Design note: sequence edits to a 68-residue minibinder against an Acidisoma NifU-family protein

The target is a SUF system NifU family Fe-S cluster assembly protein from Acidisoma, and the sequence shown may be one domain of it. Every structure and every binding outcome described here is computed; none is measured.

Target sequence: MSDVETMYHQVIIDRARHPRHQRRLELFDAEVQEVNPFCGDRVILRLQCDASRRVAVIGYEARACAICVASADLMAEMALGMAADEADTLADELGAAIAANSSAVWRGRLATLALFAPLHDSTSRIGCATLPWRGLARALKLGAKADVQ

Starting binder sequence: PPYDYDNPEVRNVFDDFFLAALYFGDPPKYAREMAEKLAKLGLSREEIEELFRSDPWLYEIYKKFLRA

This is the structural model for those sequences.
Amino acid sequence: MSDVETMYHQVIIDRARHPRHQRRLELFDAEVQEVNPFCGDRVILRLQCDASRRVAVIGYEARACAICVASADLMAEMALGMAADEADTLADELGAAIAANSSAVWRGRLATLALFAPLHDSTSRIGCATLPWRGLARALKLGAKADVQ
Amino acid sequence: PPYDYDNPEVRNVFDDFFLAALYFGDPPKYAREMAEKLAKLGLSREEIEELFRSDPWLYEIYKKFLRA
Repeated sequence: MSDVETMYHQVIIDRARHPRHQRRLELFDAEVQEVNPFCGDRVILRLQCDASRRVAVIGYEARACAICVASADLMAEMALGMAADEADTLADELGAAIAANSSAVWRGRLATLALFAPLHDSTSRIGCATLPWRGLARALKLGAKADVQ
Repeated sequence: PPYDYDNPEVRNVFDDFFLAALYFGDPPKYAREMAEKLAKLGLSREEIEELFRSDPWLYEIYKKFLRA
């Protein structure tokens, strides 16, 4: 058992039990609900966009396994200033990086998310890690469409 | 859905097992610990087995636990 794996385990437990960003946002430009149909994980995500259509304020509520809650909490922390295409790309890259089971893929913004790499062993649970990021991308797309109107 | 998301004690016991098995190894050991803790919280044998059957990876661990 490596020191890195011990640290990853501790971060996930801490985020799941002491989330920093789990809150009901009262004013928002978009609201989405994501449900993982295989395990029932549920995340409700609300955000406000700035004038450049990037995340200005975000909050989430989750009823989910520790992996999903930790991912949602990290997503909320990392989301500030992101645009829809960036969130969409990161959601796809996270899922692919876990599935690839290669240390070489965890670079840039993905480096922070490397704590989810061991999910390669439990492929049915990769969706727990990606679910909040897919919600972020969808919420930003909805917020951008509202601005066009 | 195999989790009781309305009972945080049950959720925490399952999460402790899942994360320990995933990050530290020796999954049959952690499966025994989870089953014992869930039984003390009042889950039936059938409810505990349903949690393991919810995921193919968990089910492989459970089969090893039954044989140990």

The starting binder is a small helical protein that meets the target mainly through its N-terminal loop, its first helix and the start of its fourth. In the loop, Y3 hydrogen-bonds to the target's R125, Y5 to D41, and D6 forms a salt bridge with R63. Along helix 1, D15 hydrogen-bonds to the backbone of A66, D16 pairs with R17, and F18, L19, L22 and Y23 cover a greasy surface that includes I12, I13, I67, P118 and L119. F24, just after the helix, lies against M1, T6 and H9. On the far side, D55 reaches S122, S124 and R125, while W57 covers D121 and S122.

The first candidate carries N12V/L22I/F24H. In the starting design N12 only grazes the target's R17, L22 rests on P118 and L119, and F24 covers M1, T6 and H9. N12V/L22I/F24H, compared with the best design so far, is predicted to reduce affinity for the target, so the starting design stays in place. V12 finds no steady partner, I22 keeps P118 but not L119, and H24 loses T6 while hydrogen-bonding to H9. A likely reason is the loss of nonpolar contact, though the three edits cannot be separated.

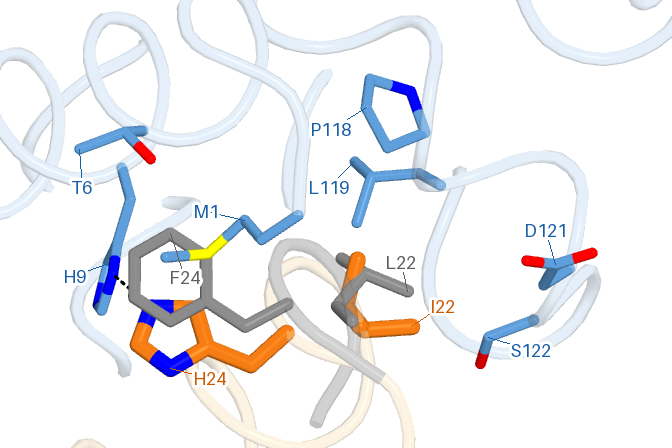
Close-up of L22I and F24H, with old side chains in gray, new ones in orange, and target residues M1, T6, H9, P118, L119, D121 and S122 in blue. Dashes in these pictures mark polar contacts in a single prediction; the text goes by what most predictions agree on, which may be fewer bonds.

The next candidate is N12D/F24L/S54H, also made from the starting design. N12 and F24 have the contacts just described, and S54, at the end of helix 3, grazes R125. Regarding the target, the N12D/F24L/S54H variant is predicted to be a better binder than the best design so far, and all three edits are carried forward. L24 still covers M1, T6 and H9, H54 now rests on F38, and D12 has no steady contact. The new aromatic contact at F38 may help, but no single edit can take the credit.

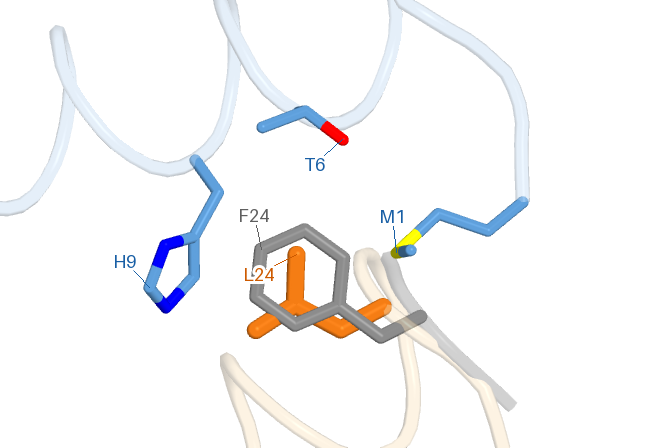
Close-up of F24L beside target residues M1, T6 and H9.

D15T is a lone edit in the middle of helix 1. D15 sits against C65 and A66 of the target and hydrogen-bonds to the backbone of A66. Binding after D15T is predicted to be much weaker, and the edit is dropped. T15 only grazes A66, and F18 loses L119, although Y3 gains contact with R125. Threonine is smaller and uncharged, so the loss of the acidic side chain's contacts at A66 is the probable cause.

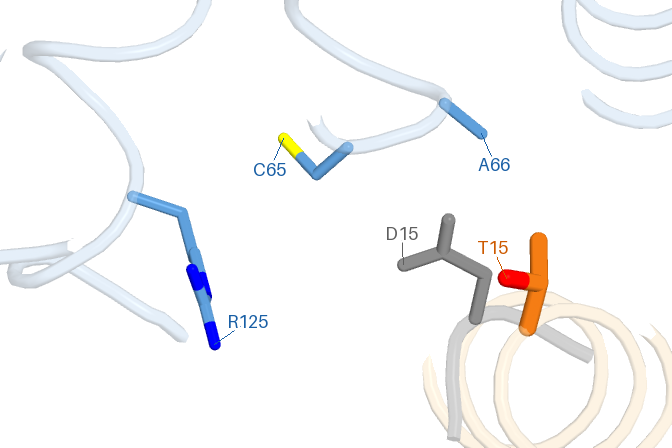
Close-up of D15T beside target residues C65, A66 and R125.

F17Y is another lone edit in helix 1, at a position with no steady contact with the target. The modelled grip of the F17Y variant on the target tightens, and Y17 is carried forward. Y17 touches nothing on the target either. Elsewhere L19 gains H9, L22 gains R125 and Y23 gains L119, while D6 loses its salt bridge with R63 and D15 its hydrogen bond to A66. These mixed shifts do not explain the gain. The added hydroxyl may simply suit a position that faces away from the target.

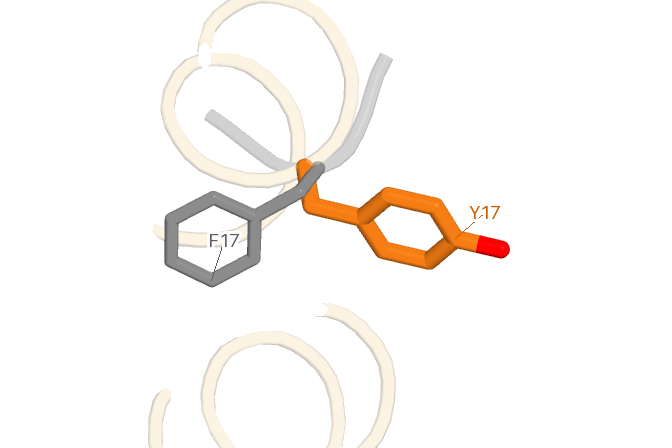
Close-up of F17Y, where no target residue is close enough to be drawn.

L19I/I61A pairs an interface position in helix 1 with one in helix 4 that has no steady target contact. L19 nestles among H9, I12, I13 and I67. Here L19I/I61A lowers predicted binding, and the best design so far is unchanged. I19 keeps all four neighbors and A61 still touches nothing, but L22 loses R125, Y23 loses L119 and D55 loses its packing against S122. The smaller alanine may loosen the binder's own core, but the contacts do not settle which edit does the harm.

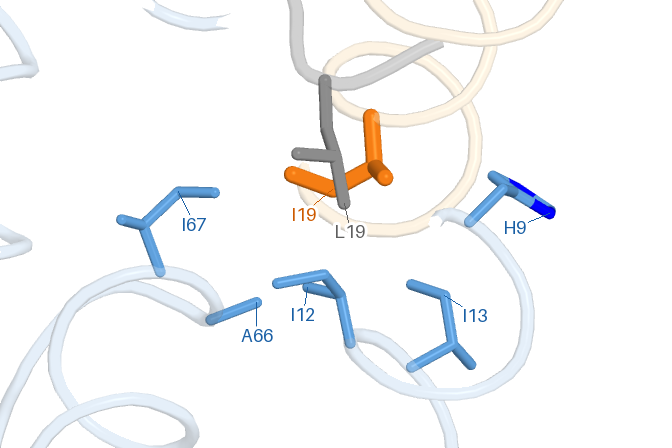
Close-up of L19I beside target residues H9, I12, I13, A66 and I67.

L22Q/L24M/D55N changes three contact positions at once. L22 lies against S122 and R125, L24 against M1, T6 and H9, and D55 hydrogen-bonds to S122 and S124, including the backbone of S124. The L22Q/L24M/D55N variant is set against the best design so far, and its computed binding to the target is found to be far inferior; none of the edits is kept. The model no longer places the binder with confidence, so no new contacts can be read. Polar glutamine in a nonpolar patch and the loss of charge at position 55 are both plausible causes.

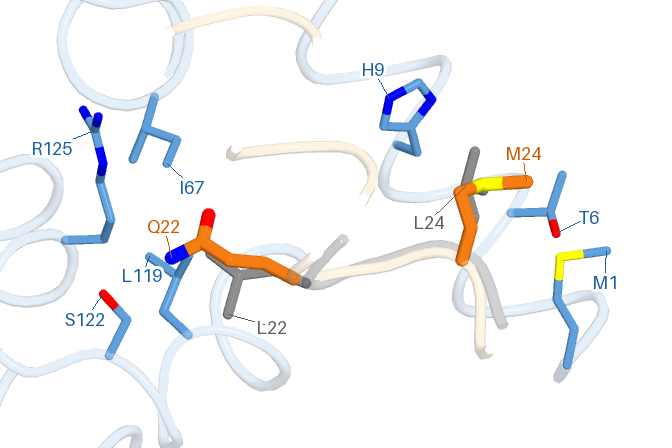
Close-up of L22Q and L24M, the variant laid onto the earlier design's pose, with target residues M1, T6, H9, I67, L119, S122 and R125.

P2Q/D55T joins an edit in the N-terminal loop to one at position 55. P2 grazes F38, and D55 holds S122 and S124 as before. P2Q/D55T, compared with the best design so far, is predicted to reduce affinity for the target by a large margin, and it is set aside. Q2 grazes P37 instead, and T55 only brushes S122, S124 and R125. D15 regains its hydrogen bond to A66, yet L22 loses S122 and R125. The likely reason is that threonine, shorter and uncharged, cannot replace the aspartate's hydrogen bonds.

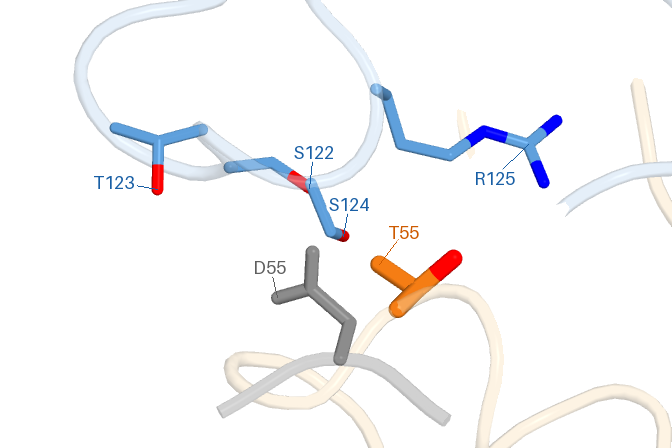
Close-up of D55T beside target residues S122, T123, S124 and R125.

W57M tests helix 4 alone, where W57 covers D121 of the target. Regarding the target, the W57M variant is predicted to be a worse binder than the best design so far, which therefore keeps its tryptophan. M57 has no steady target contact. D12 gains a salt bridge with R17, but L19 loses H9, L22 loses R125 and Y23 loses L119. The broad aromatic ring probably covers this edge in a way that the slimmer methionine does not.

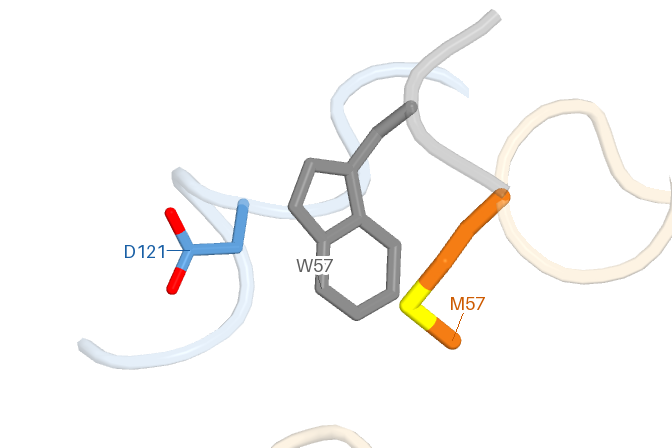
Close-up of W57M beside target residue D121.

F14M/A20L alters two helix 1 positions at the margin of the contact, F14 grazing R125 and A20 grazing H9. Binding after F14M/A20L is predicted to be much weaker, and neither edit is carried forward. M14 loses its touch on the target and L20 still only grazes H9. D6 regains its salt bridge with R63 and W57 reaches S122, while L22, Y23 and D55 each lose a contact. Larger leucine may crowd the helix near H9, but the two edits cannot be told apart.

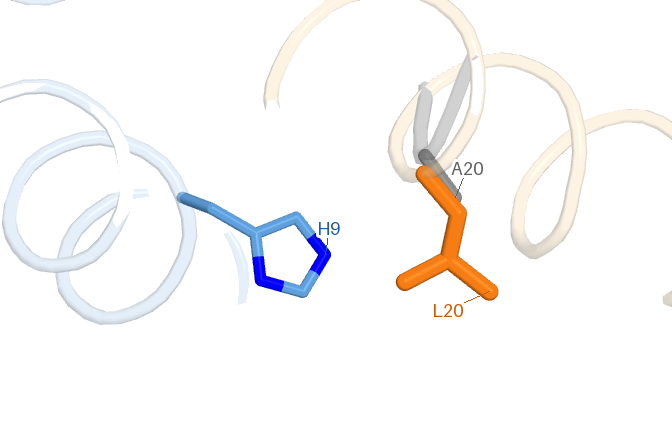
Close-up of A20L beside target residue H9.

P2V/D55N returns to the same two positions, P2 grazing F38 and D55 hydrogen-bonding to S122 and S124. The modelled grip of the P2V/D55N variant on the target loosens, and the best design so far stands. V2 loses its touch on the target, and N55 hydrogen-bonds to R125 rather than to the serines. L19 loses H9, and L22 loses S122 and R125. Asparagine is close to aspartate in size but carries no charge, which probably suits a site beside an arginine less well.

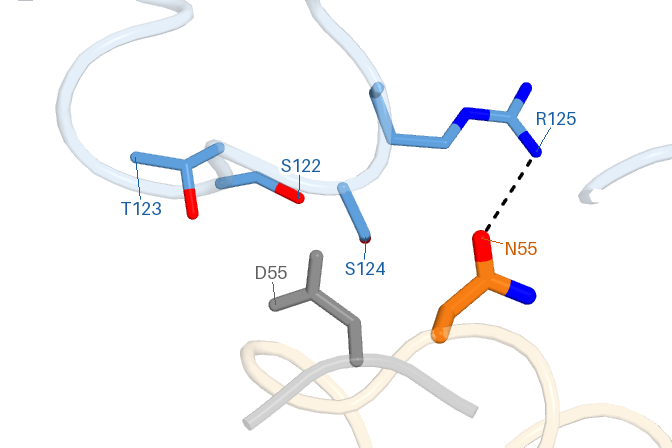
Close-up of D55N beside target residues S122, T123, S124 and R125.

L19I/E33A/H54Q again places isoleucine at position 19, where leucine touches H9, I12, I13 and I67. E33, in helix 2, has no steady target contact, and H54 grazes F38 and S124. Here L19I/E33A/H54Q keeps predicted binding about steady, and the best design so far is retained. I19 now rests on A66 and I67, A33 touches nothing, Q54 grazes F38 alone, and Y23 gains I67. Leucine and isoleucine are equally greasy and alike in size, which may be why so little changes.

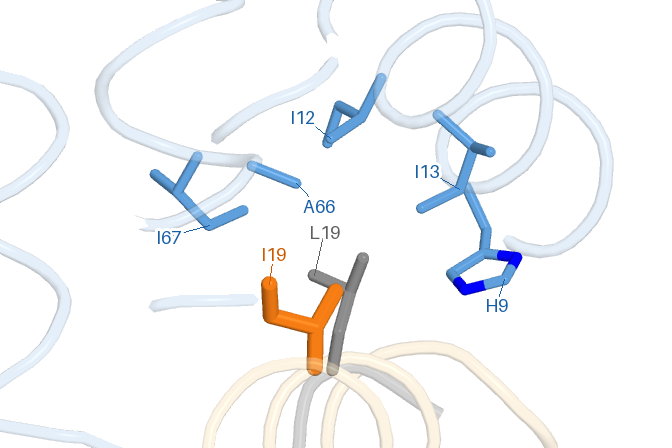
Close-up of L19I beside target residues H9, I12, I13, A66 and I67.

P8V/L19I combines the same change at position 19 with one at the start of helix 1, where P8 has no steady target contact. The P8V/L19I variant is set against the best design so far, and its predicted binding to the target is found to be superior; both edits are carried forward. V8 still touches nothing, and I19 lies on H9 and I67. P1 gains D41 and A64, and D6 regains its salt bridge with R63, while L22 loses S122 and R125 and Y23 loses L119. The firmer loop contacts may account for the gain, but the edits are not separated.

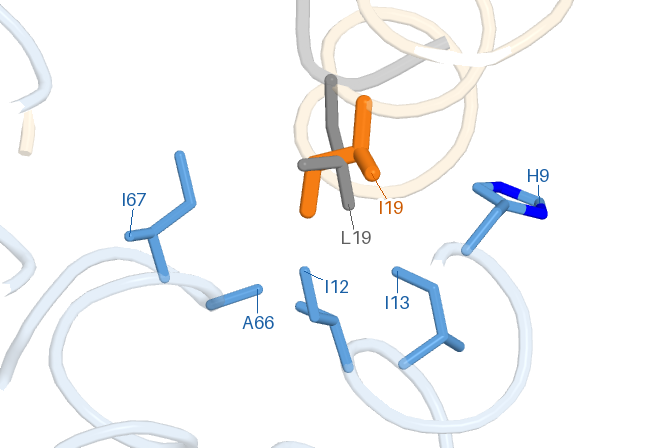
Close-up of L19I, from the P8V/L19I candidate, beside target residues H9, I12, I13, A66 and I67.

A20G/L24A trims two side chains near H9. A20 sits against H9, and L24 covers M1, T6 and H9. A20G/L24A, compared with the best design so far, is predicted to reduce affinity for the target, and both edits are dropped. G20 only grazes H9 and A24 only grazes M1. P1 also loses D41, and D15 its hydrogen bond to A66. The likely reason is lost nonpolar surface, with position 24 giving up the most contact.

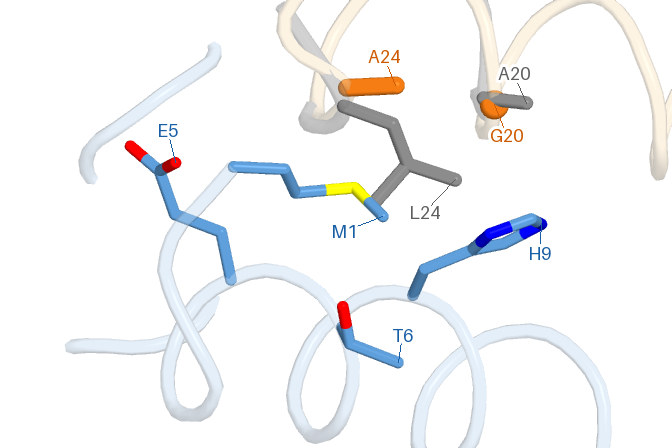
Close-up of A20G and L24A beside target residues M1, E5, T6 and H9.

D16V/I19Y changes two more helix 1 positions. D16 hydrogen-bonds to H9 through both its backbone and its side chain, and I19 touches H9 and I67. Regarding the target, the D16V/I19Y variant is predicted to be a much worse binder than the best design so far, so neither edit is kept. V16 retains the backbone hydrogen bond and leans on I13, while Y19 spreads over A66, I67, L119 and R125. D12 loses R17 and L24 loses H9. Valine's side chain cannot hydrogen-bond, and bulky tyrosine may displace its neighbors; either could be responsible.

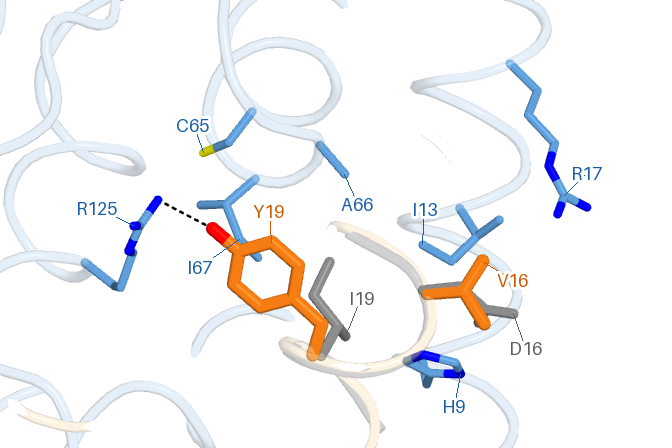
Close-up of D16V and I19Y beside target residues H9, I13, R17, C65, A66, I67 and R125.

D16V/Y30D repeats the valine at position 16, where the aspartate hydrogen-bonds to H9, and adds an edit in helix 2, where Y30 has no steady target contact. Binding after D16V/Y30D is predicted to be much weaker, and the best design so far is unchanged. The model gives no trustworthy placement, so new contacts cannot be described. Losing the polar side chain at position 16 may contribute, as may a charge replacing an aromatic ring at position 30.

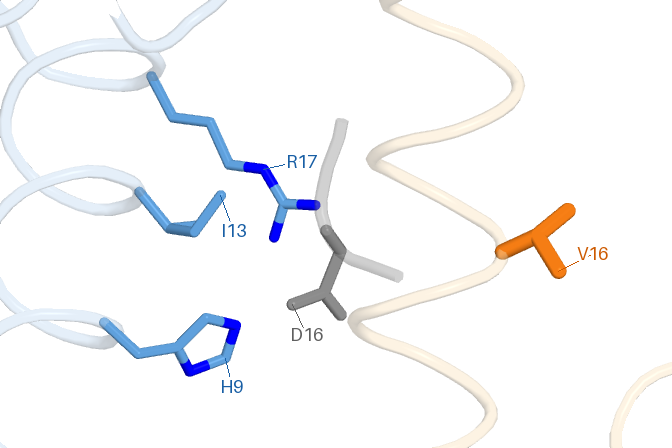
Close-up of D16V, the variant laid onto the earlier design's pose, with target residues H9, I13 and R17.

Y3I is a lone edit in the N-terminal loop, where Y3 lightly touches A64, C65 and A66. The modelled grip of the Y3I variant on the target loosens greatly, and the tyrosine stays. I3 has no steady contact. Y5 gains hydrogen bonds to D41 and to the backbone of C65, but P1 loses D41 and A64, and D16 loses its backbone hydrogen bond to H9. Isoleucine lacks both the ring and the hydroxyl of tyrosine, which probably leaves the loop less well anchored.

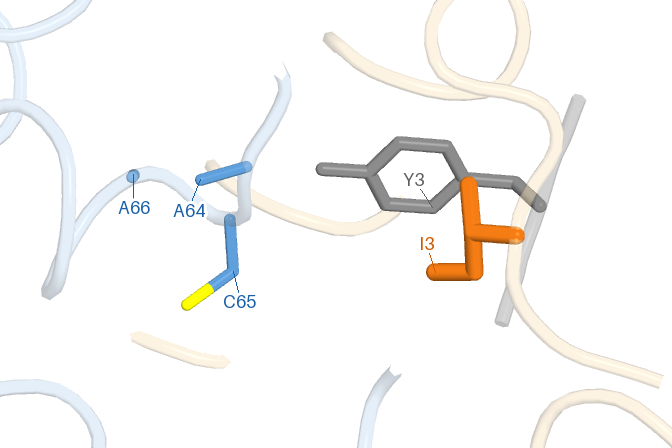
Close-up of Y3I beside target residues A64, C65 and A66.

Y30S/P56T/W57Q edits helix 2 once and helix 4 twice. Y30 has no steady target contact, P56 grazes S124, and W57 covers D121 and S122. Here Y30S/P56T/W57Q sharply lowers predicted binding, and nothing is carried forward. Again the binder has no reliable placement, so there are no new contacts to compare. Replacing the large aromatic ring at position 57 with a smaller polar side chain is a plausible cause, but the other two edits may share in it.

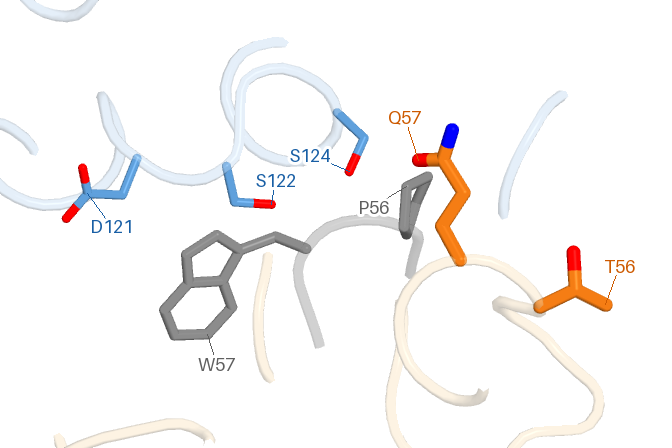
Close-up of P56T and W57Q, the variant laid onto the earlier design's pose, with target residues D121, S122 and S124.

D6Y/Y23T pairs a loop edit with one near the end of helix 1. D6 forms a salt bridge with R63, and Y23 covers Y8, H9, I12 and P118 while hydrogen-bonding to the backbone of L115. The D6Y/Y23T variant is set against the best design so far, and its predicted binding to the target is found to be far inferior; both edits are dropped. Y6 has no steady contact and T23 keeps only P118. P1 loses D41 and Y5 loses A64. The lost charge pair and the lost aromatic surface are both likely contributors.

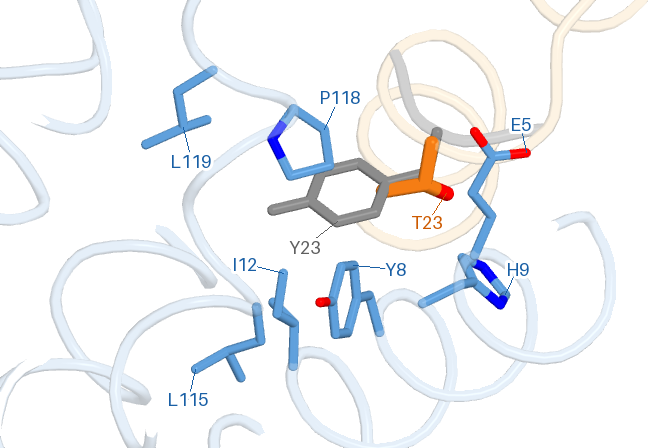
Close-up of Y23T beside target residues E5, Y8, H9, I12, L115, P118 and L119.

The overall best is therefore the design that carries P8V, N12D, F17Y, L19I, F24L and S54H, and it is predicted to bind far better than the starting design. In its modelled complex, D12 forms a salt bridge with R17, D6 pairs with R63, and D55 pairs with R125 while hydrogen-bonding to S122 and S124.

Final binder sequence: PPYDYDNVEVRDVFDDYFIAALYLGDPPKYAREMAEKLAKLGLSREEIEELFRHDPWLYEIYKKFLRA

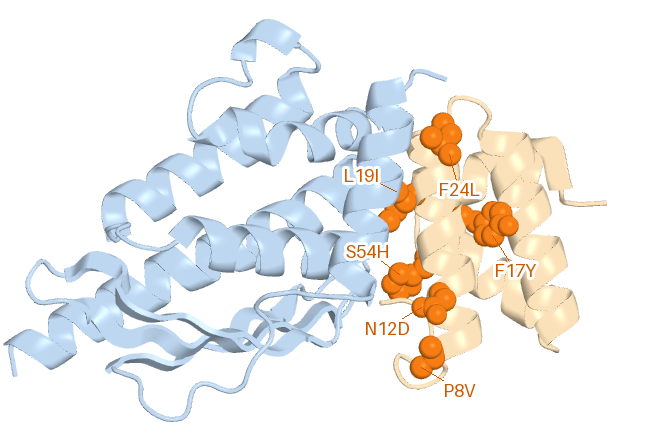
The whole final complex, with the target in pale blue, the binder in pale orange, and the side chains that differ from the start as orange spheres.

Taken together, the predictions favor a binder that sets acidic side chains against this target's basic and polar spots and nonpolar or aromatic ones against its greasy surface. Aspartate is favored at position 15, where threonine alone costs much, although the hydrogen bond to A66 comes and goes even among the better designs. Aspartate is also favored at position 55, by S122, S124 and R125, and at position 16, by H9; every replacement there fares worse, but always alongside other edits. D6 and D12 suit R63 and R17, with less direct evidence.

Tyrosine at position 3 and tryptophan at position 57 are each supported by a lone edit, and tyrosine at position 23 by a paired one. Position 24 favors leucine over histidine, methionine or alanine, and position 22 favors leucine over isoleucine or glutamine, though all of these were tested in company. Position 19 accepts leucine or isoleucine, with results that depend on the accompanying edits, while tyrosine there came with a large loss. Position 20 seems best left as alanine. What the predictions advise against is removing the acids, shrinking the aromatic anchors, or placing polar groups in the nonpolar patch. Positions without target contact also deserve care: F17Y helps for reasons the contacts do not show, and both candidates that change Y30 lose a reliable placement.